# Editing a helical minibinder against a bdelloid lipocalin-domain protein

The target was a lipocalin/cytosolic fatty-acid binding domain-containing protein from bdelloid rotifers (Bdelloidea). Its site consisted of a helix and neighbouring loops, faced by the first two helices of an 82-residue minibinder.

Target sequence: MSATSGIEKLQGTWEYVDGERFDDYMKEIGVGFALRQSAKLVKPKLIISQNGDRWGLKSESSLKSASYEFTPGTEFDETRLDGENIKSTIRFENDKWVHTMRDKNGKESTVTRWVDDQGQQQIEMKAGNVTARRWYKRAE

Starting binder: DDLREENERILMELIRALDKVEARYPEYGIEDLDDLFKQLKRVIEALRGGDDAEFRRARRSFIRAFIRFLRRTRRRLLAALD

The predicted pose of the binder on its target:
Amino acid sequence: MSATSGIEKLQGTWEYVDGERFDDYMKEIGVGFALRQSAKLVKPKLIISQNGDRWGLKSESSLKSASYEFTPGTEFDETRLDGENIKSTIRFENDKWVHTMRDKNGKESTVTRWVDDQGQQQIEMKAGNVTARRWYKRAE
Amino acid sequence: DDLREENERILMELIRALDKVEARYPEYGIEDLDDLFKQLKRVIEALRGGDDAEFRRARRSFIRAFIRFLRRTRRRLLAALD
Repeated sequence: MSATSGIEKLQGTWEYVDGERFDDYMKEIGVGFALRQSAKLVKPKLIISQNGDRWGLKSESSLKSASYEFTPGTEFDETRLDGENIKSTIRFENDKWVHTMRDKNGKESTVTRWVDDQGQQQIEMKAGNVTARRWYKRAE
Repeated sequence: DDLREENERILMELIRALDKVEARYPEYGIEDLDDLFKQLKRVIEALRGGDDAEFRRARRSFIRAFIRFLRRTRRRLLAALD
């Protein structure tokens, strides 16, 4: 096991760099206008950790801090920033963190995270016909 | 755990209240909400800056603007039901 999977590179603290079409993604999944405008004003920090077979993500910003823990492949309940309760499952596939979500109306969305060859965390967010991106750099 | 977490909770409550009003009365456009969003931005900036006194002032301004908006909204809805 000398080869470390790319997924383990996601661990650590990450600082927001920039994004594309995040507002369109939030609108597509049903996030209200006031929260969308507010989210544009903050630059979250992400903390990703692992303890045994449990993984965790914490998002910290001046708007709100949020966190979740999970076992890969096991569905869990998640409360979105807007208070919507969703069903989430996170799987690791091809060195990528694949987070699938389903809201109460059956609407599905997917957030995929990976570390690129420059060492940045890339995030692809898909819902409906919308694809959005965000990316983070490792905090020093 | 402290004053910052309480202020974050209050801010999220204000944001959610505005989104609930917007969802309930979809006939309102962005222009009707402009003052509220200006006040909301002020609240967010005060929280980012850690200035609790400014946060409280901005929160009061936002609440006043929200009440004015609700009064205007109520009149429009009552008129539309006729």

The target's helical surface ran from F33 to L41, and the main loop from S61 to S65. All structures and effects on binding were computed with a model, not measured. Each variant was compared with the template, the best design at that point.

## I15->V

Binder I15, in helix 1, rested against target A34 and L35. Shortening it to valine was predicted to be deleterious. The variant could not be placed reliably on the target, but the missing methyl group may have loosened a hydrophobic fit.

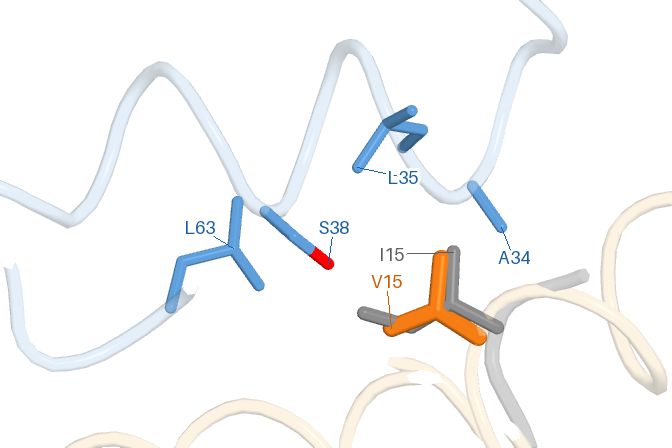
I15->V beside target A34, L35, S38 and L63, with the old side chain gray, the new one orange and target residues blue. Each close-up shows one of several predicted models, with close polar atoms joined by dashes; the discussion ignores those that don't recur across predictions.

## R4->A and D19->N

Binder R4 had no stable contact, while D19 touched target G32 and A34 and hydrogen-bonded to the backbone of F33, A34 and L35. With alanine and asparagine in their places, the modelled interaction got weaker. No dependable binding mode emerged. Aspartate probably capped the start of the target helix, a role less suited to a neutral amide, although the edits were not separated.

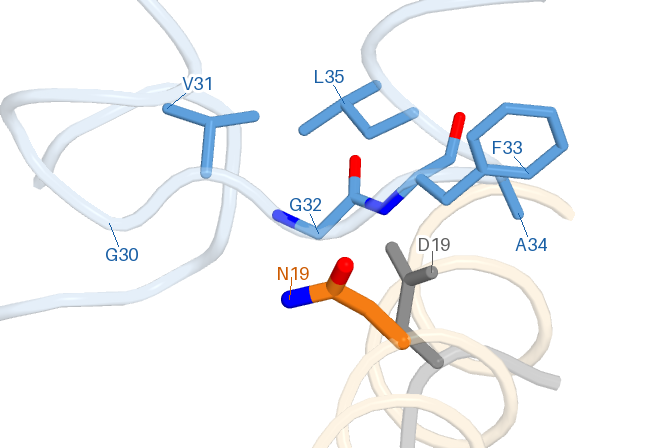
D19->N, overlaid on the template's pose, with target G30 to L35.

## E8->R and D19->N

The same asparagine edit was paired with arginine at binder E8, which grazed target S61, S62, L63 and S65. The predicted effect was negative, and the binder's placement was uncertain. A weakened helix cap could again be responsible, but so could the charge reversal.

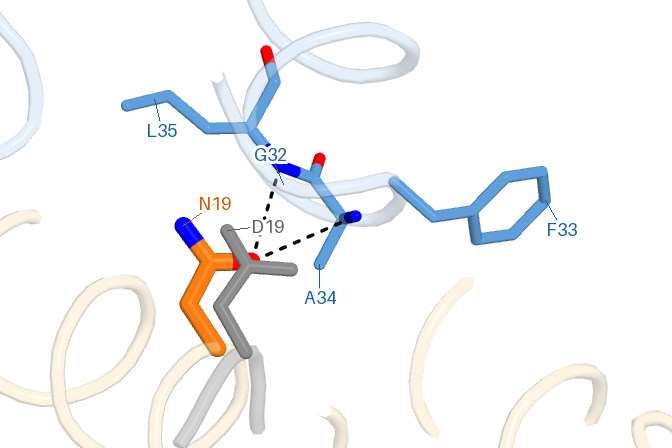
D19->N with target G32, F33, A34 and L35.

## L11->I and D19->E

Binder L11, which contacted target L63, became isoleucine, and the backbone-binding D19 became glutamate. The pair was expected to hurt and gave no well-defined complex. Glutamate kept the charge but may have overreached the helix end; isoleucine's different branching may also have mattered.

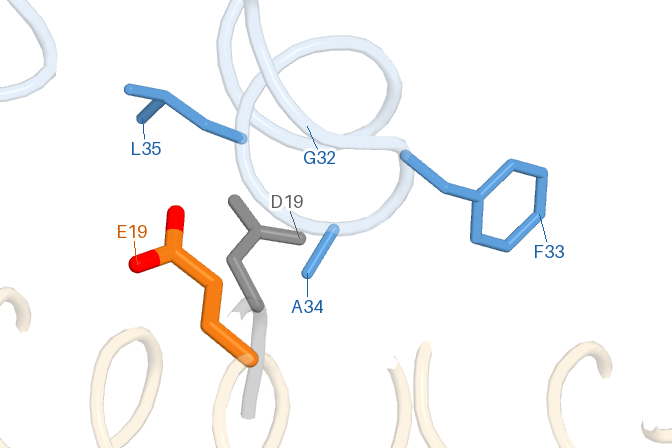
D19->E with target G32, F33, A34 and L35.

## R16->E and I44->F

Binder R16 hydrogen-bonded to the backbone of target L81, and I44, in helix 2, lay against target S38 and L41. Changing them to glutamate and phenylalanine was predicted to be damaging, so the starting design remained the template. Without a trustworthy complex, crowding by the ring could not be distinguished from loss of the hydrogen bond.

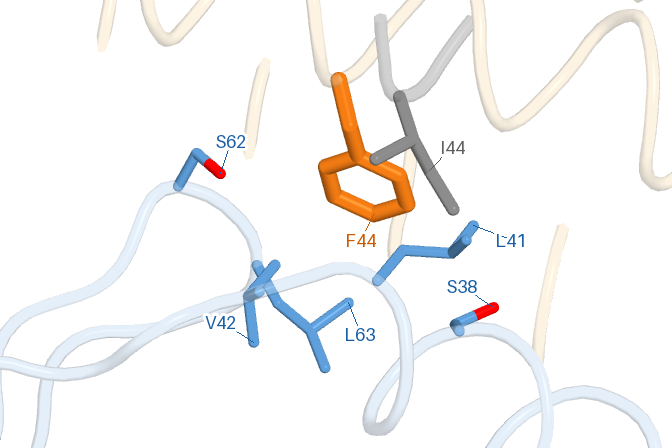
I44->F among target S38, L41, V42, S62 and L63.

## L47->R and R48->K

Binder L47 and R48, in helix 2, both touched target S62. Their replacement by arginine and lysine was predicted to be beneficial, and this variant became the template. Both still touched S62, while R47 hydrogen-bonded to its backbone and K48 to that of target L41. Binder E8 also gained contact with target K64. The long hydrogen-bond donors probably suited the exposed carbonyls here.

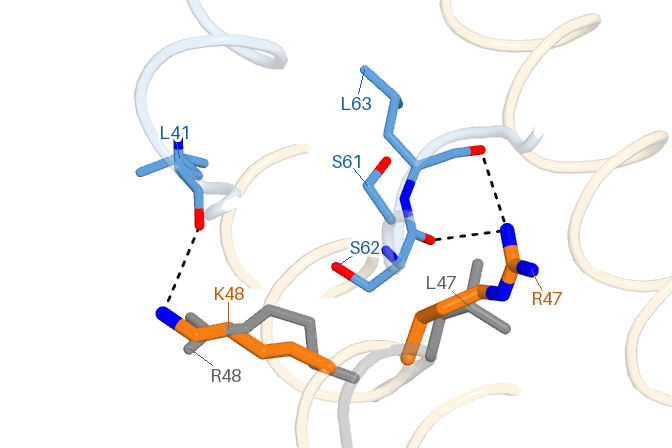
L47->R and R48->K with target L41, S61, S62 and L63.

## F37->L and E45->W

In helix 2, binder F37 met target F33 and A34, whereas E45 had no regular partner. Leucine and tryptophan were together predicted to be neutral and were not retained. L37 kept both contacts and added target Q37, while W45 stayed unengaged. Binder R47 gained a backbone hydrogen bond to target S61, but I44 lost target L41, so the changes may have cancelled.

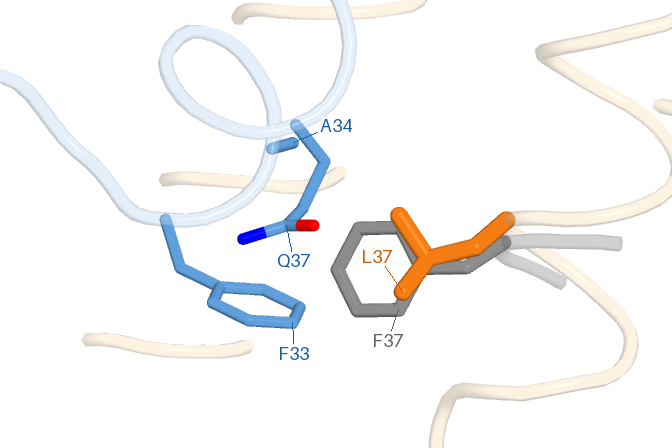
F37->L beside target F33, A34 and Q37.

## L11->Y

Tyrosine replaced binder L11, the helix 1 partner of target L63. The modelled interaction weakened. Y11 made no lasting contact, and binder I44 and R47 lost packing against target S38 and S62, respectively, although binder L33 reached target F33. The larger, more polar ring probably fitted poorly beside the loop.

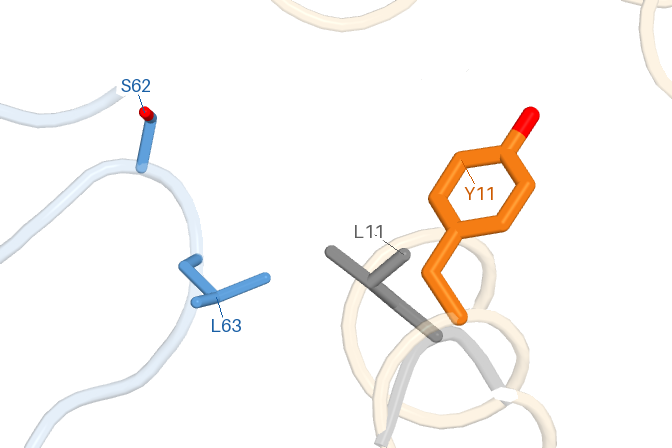
L11->Y near target S62 and L63.

## I44->T

Binder I44, which spanned target S38 and L41, became threonine. This edit was predicted to be deleterious. T44 kept only target L41; binder L40 now touched both target residues, and binder E8 lost target K64. Together with the earlier phenylalanine variant, this suggested a preference for a medium-sized aliphatic side chain.

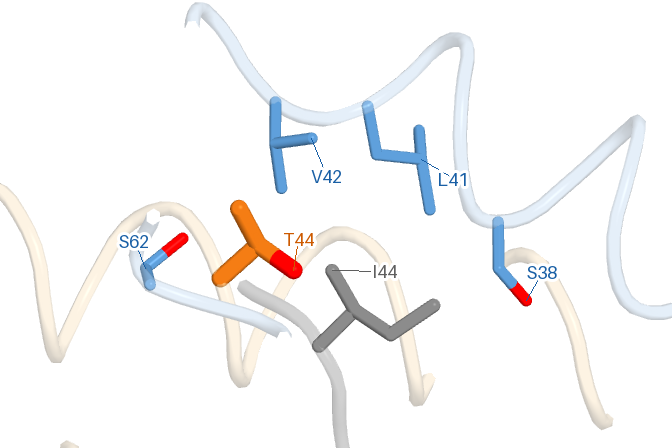
I44->T with target S38, L41, V42 and S62.

## E22->M and D82->Q

Binder E22, in helix 1, lay against target F33, while the binder's terminal D82 had no stable contact. Methionine and glutamine were predicted to be advantageous, and both entered the template. M22 kept the contact, Q82 remained free, and binder R16 regained its hydrogen bond to target L81. Methionine plausibly suited the aromatic ring better than a carboxylate, but neither edit was tested alone.

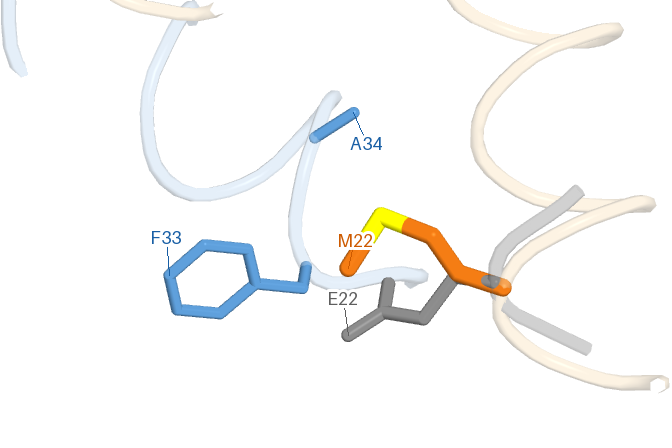
E22->M beside target F33 and A34.

## D19->T

Binder D19, hydrogen-bonded to the first turn of the target helix, was changed on its own to threonine. The predicted effect was strongly negative, and no reliable complex formed in the model. The helix's free backbone NH groups probably needed a carboxylate at aspartate's reach, which threonine, asparagine and glutamate could not supply.

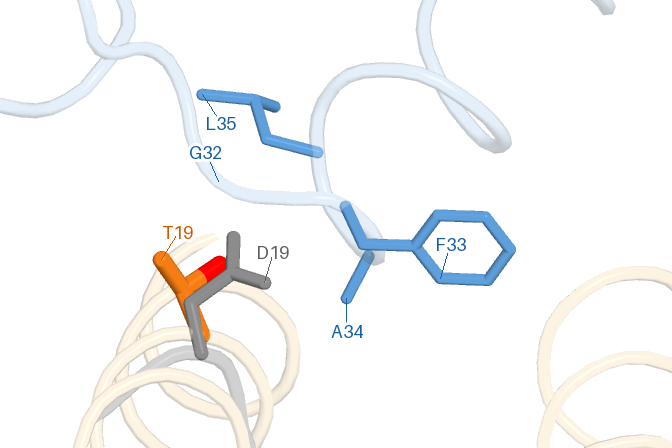
D19->T, overlaid on the template's pose, with target G32 to L35.

## E6->R

Binder E6, in helix 1, had no consistent contact with the target. Reversing its charge was expected to help, and R6 was carried forward. Arginine made no steady contact either, so the contacts did not explain the gain.

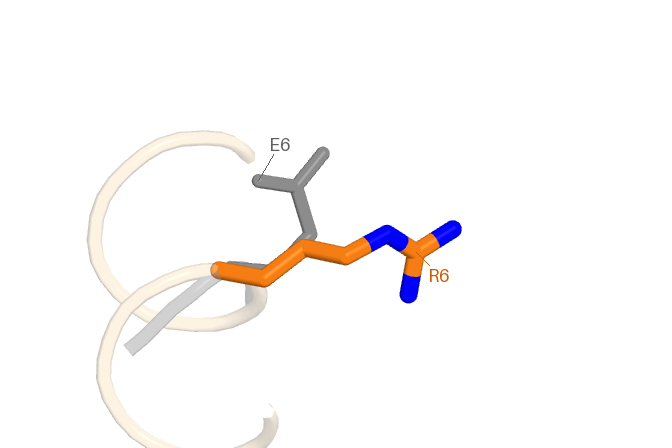
E6->R, with no target residue close enough to be drawn.

## L18->V

Binder L18, in helix 1, touched target A34. Valine was predicted to be tolerated, with no clear gain, and the template kept leucine. V18 still reached A34. Binder R16, I30 and L40 gained contacts, while F37 and I44 lost some and E8 lost a salt bridge to target K64. These shifts may have balanced out.

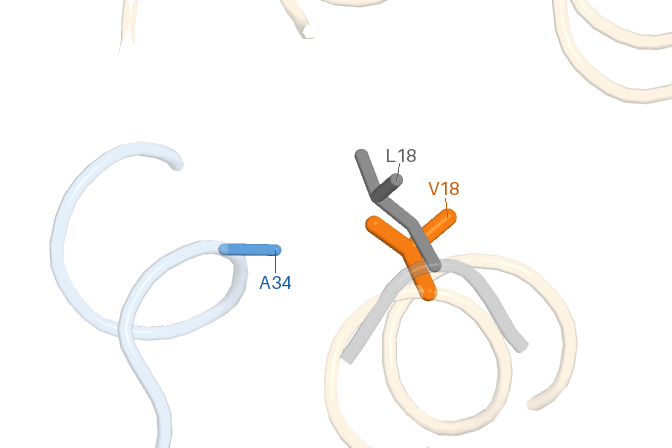
L18->V next to target A34.

## D19->T with R6 present

Threonine again replaced binder D19, the partner of the target backbone from F33 to L35, now in the template carrying R6. It was predicted to be severely damaging. The binding mode was once more unresolved, consistent with loss of the helix cap.

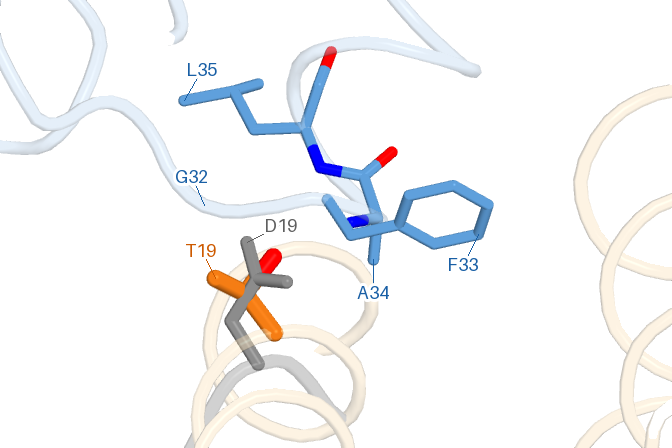
D19->T, superimposed on the template's pose, with target G32 to L35.

## V43->A

Binder V43, in helix 2, had no persistent target contact. With alanine there, the modelled interaction got much stronger, and the variant became the template. A43 did not engage the target either, but binder M12 gained contact with target L35. The smaller side chain may have let the binder's helices settle differently, though the contacts hardly accounted for so large an effect.

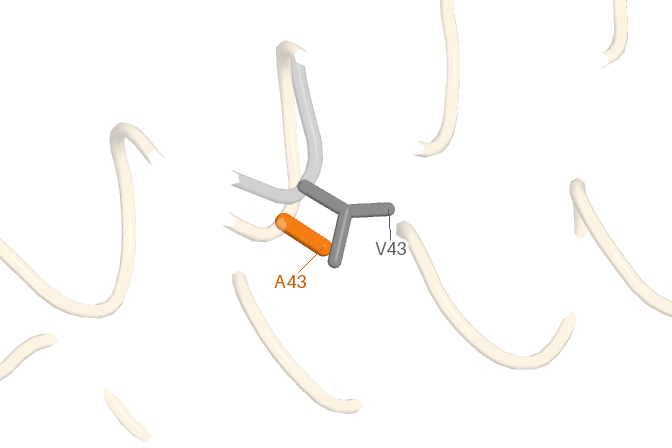
V43->A, with no target residue near enough to show.

## L33->F

Binder L33, in helix 2, only brushed target F33. Enlarging it to phenylalanine was predicted to be neutral, and the edit was not kept. The new ring found no stable partner on the target, suggesting that this position was peripheral.

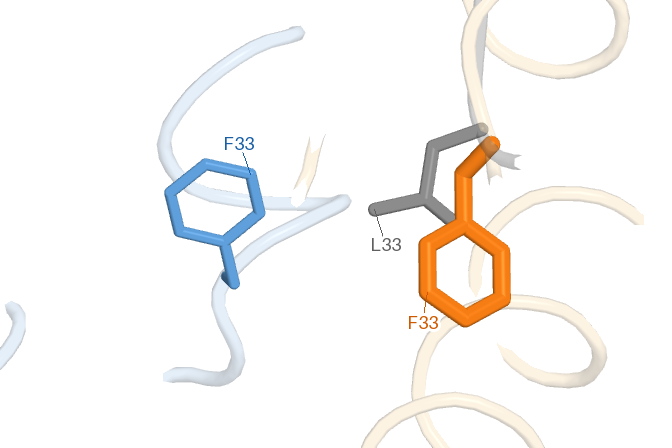
Binder L33->F near target F33.

## R16->A and L77->H

In this template, binder R16 lay near target K64, and L77, in helix 3, had no steady target contact. Alanine and histidine together had a positive predicted effect, and both were adopted. Neither new residue engaged the target. Relief of repulsion between R16 and K64 was a plausible reason, although a contribution from H77 could not be excluded.

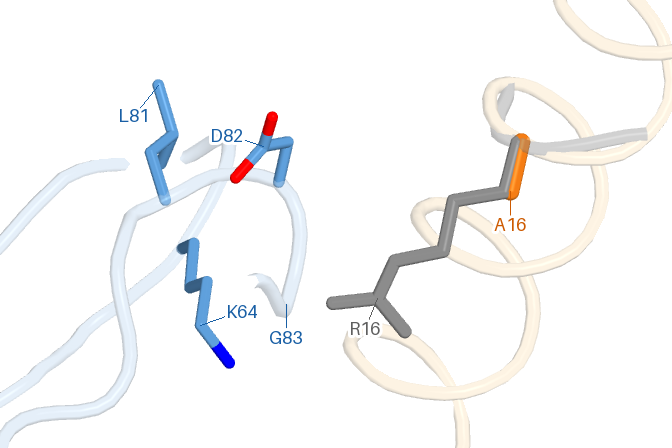
R16->A with target K64, L81, D82 and G83.

## E8->H

Binder E8 now rested against target K64 and hydrogen-bonded to the backbone of S65. Histidine was expected to hurt greatly. H8 touched target L63 and K64 and bonded to the S61 backbone instead, while binder R47 lost a hydrogen bond to target L63. An acidic side chain probably matched the lysine-bearing loop better, a reading also compatible with the earlier arginine variant.

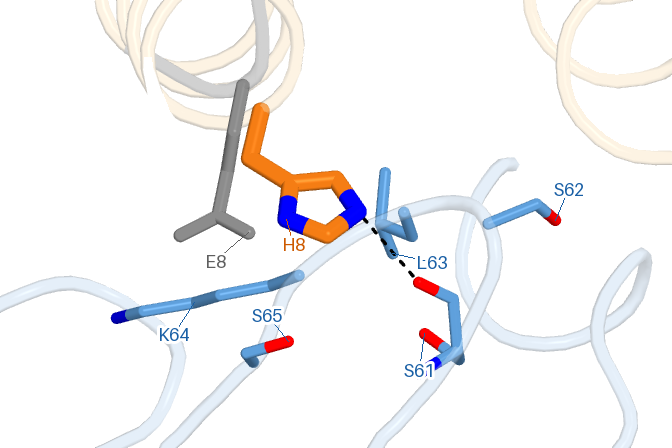
E8->H alongside target S61 to S65.

## R47->L

Binder R47 touched target S62 and hydrogen-bonded to the backbone of S62 and L63. Restoring the original leucine was predicted to be highly deleterious. L47 only grazed S62, and binder E8 lost its contacts with target K64 and S65. This single edit isolated arginine's contribution and suggested that R47 and E8 held the loop cooperatively.

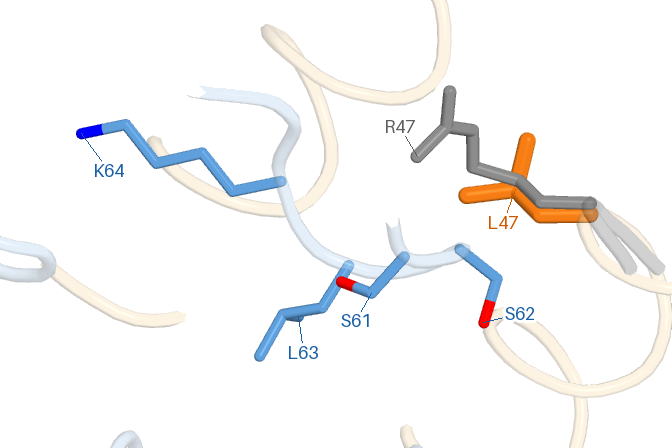
R47->L with target S61, S62, L63 and K64.

## The final design and the target's preferences

The best design was the template established by R16->A and L77->H, which also carried E6->R, E22->M, V43->A, L47->R, R48->K and D82->Q. Its interface was modelled with confidence, and its predicted interaction was far stronger than that of the starting design.

Final binder: DDLRERNERILMELIAALDKVMARYPEYGIEDLDDLFKQLKRAIEARKGGDDAEFRRARRSFIRAFIRFLRRTRRRHLAALQ

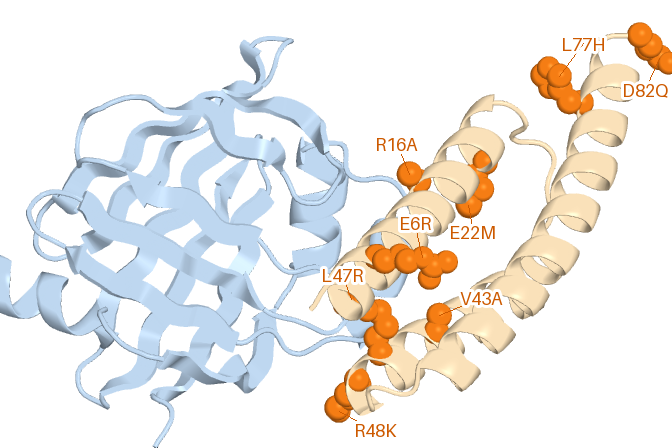
The final complex, with the target pale blue, the binder pale orange and side chains that differ from the start as orange spheres.

The predictions favored polar anchors directed at the target's backbone: aspartate at binder position 19 for the start of the helix, and glutamate at 8 and arginine at 47 for the loop. Between these, they favored aliphatic side chains of matched size, with binder L11 against target L63, I15 against A34 and L35, and I44 against S38 and L41. Binder M12, L18, M22 and F37 extended this nonpolar surface, and positions 18 and 37 tolerated smaller hydrophobic residues. Away from direct contact, alanine was strongly preferred at 43, and arginine was preferred at 6.

The edits to avoid, by the same predictions, were those that replaced an anchor, shortened I15, or put a bulky ring at 11 or a small polar residue at 44. More tentatively, they also argued against positive charge close to target K64.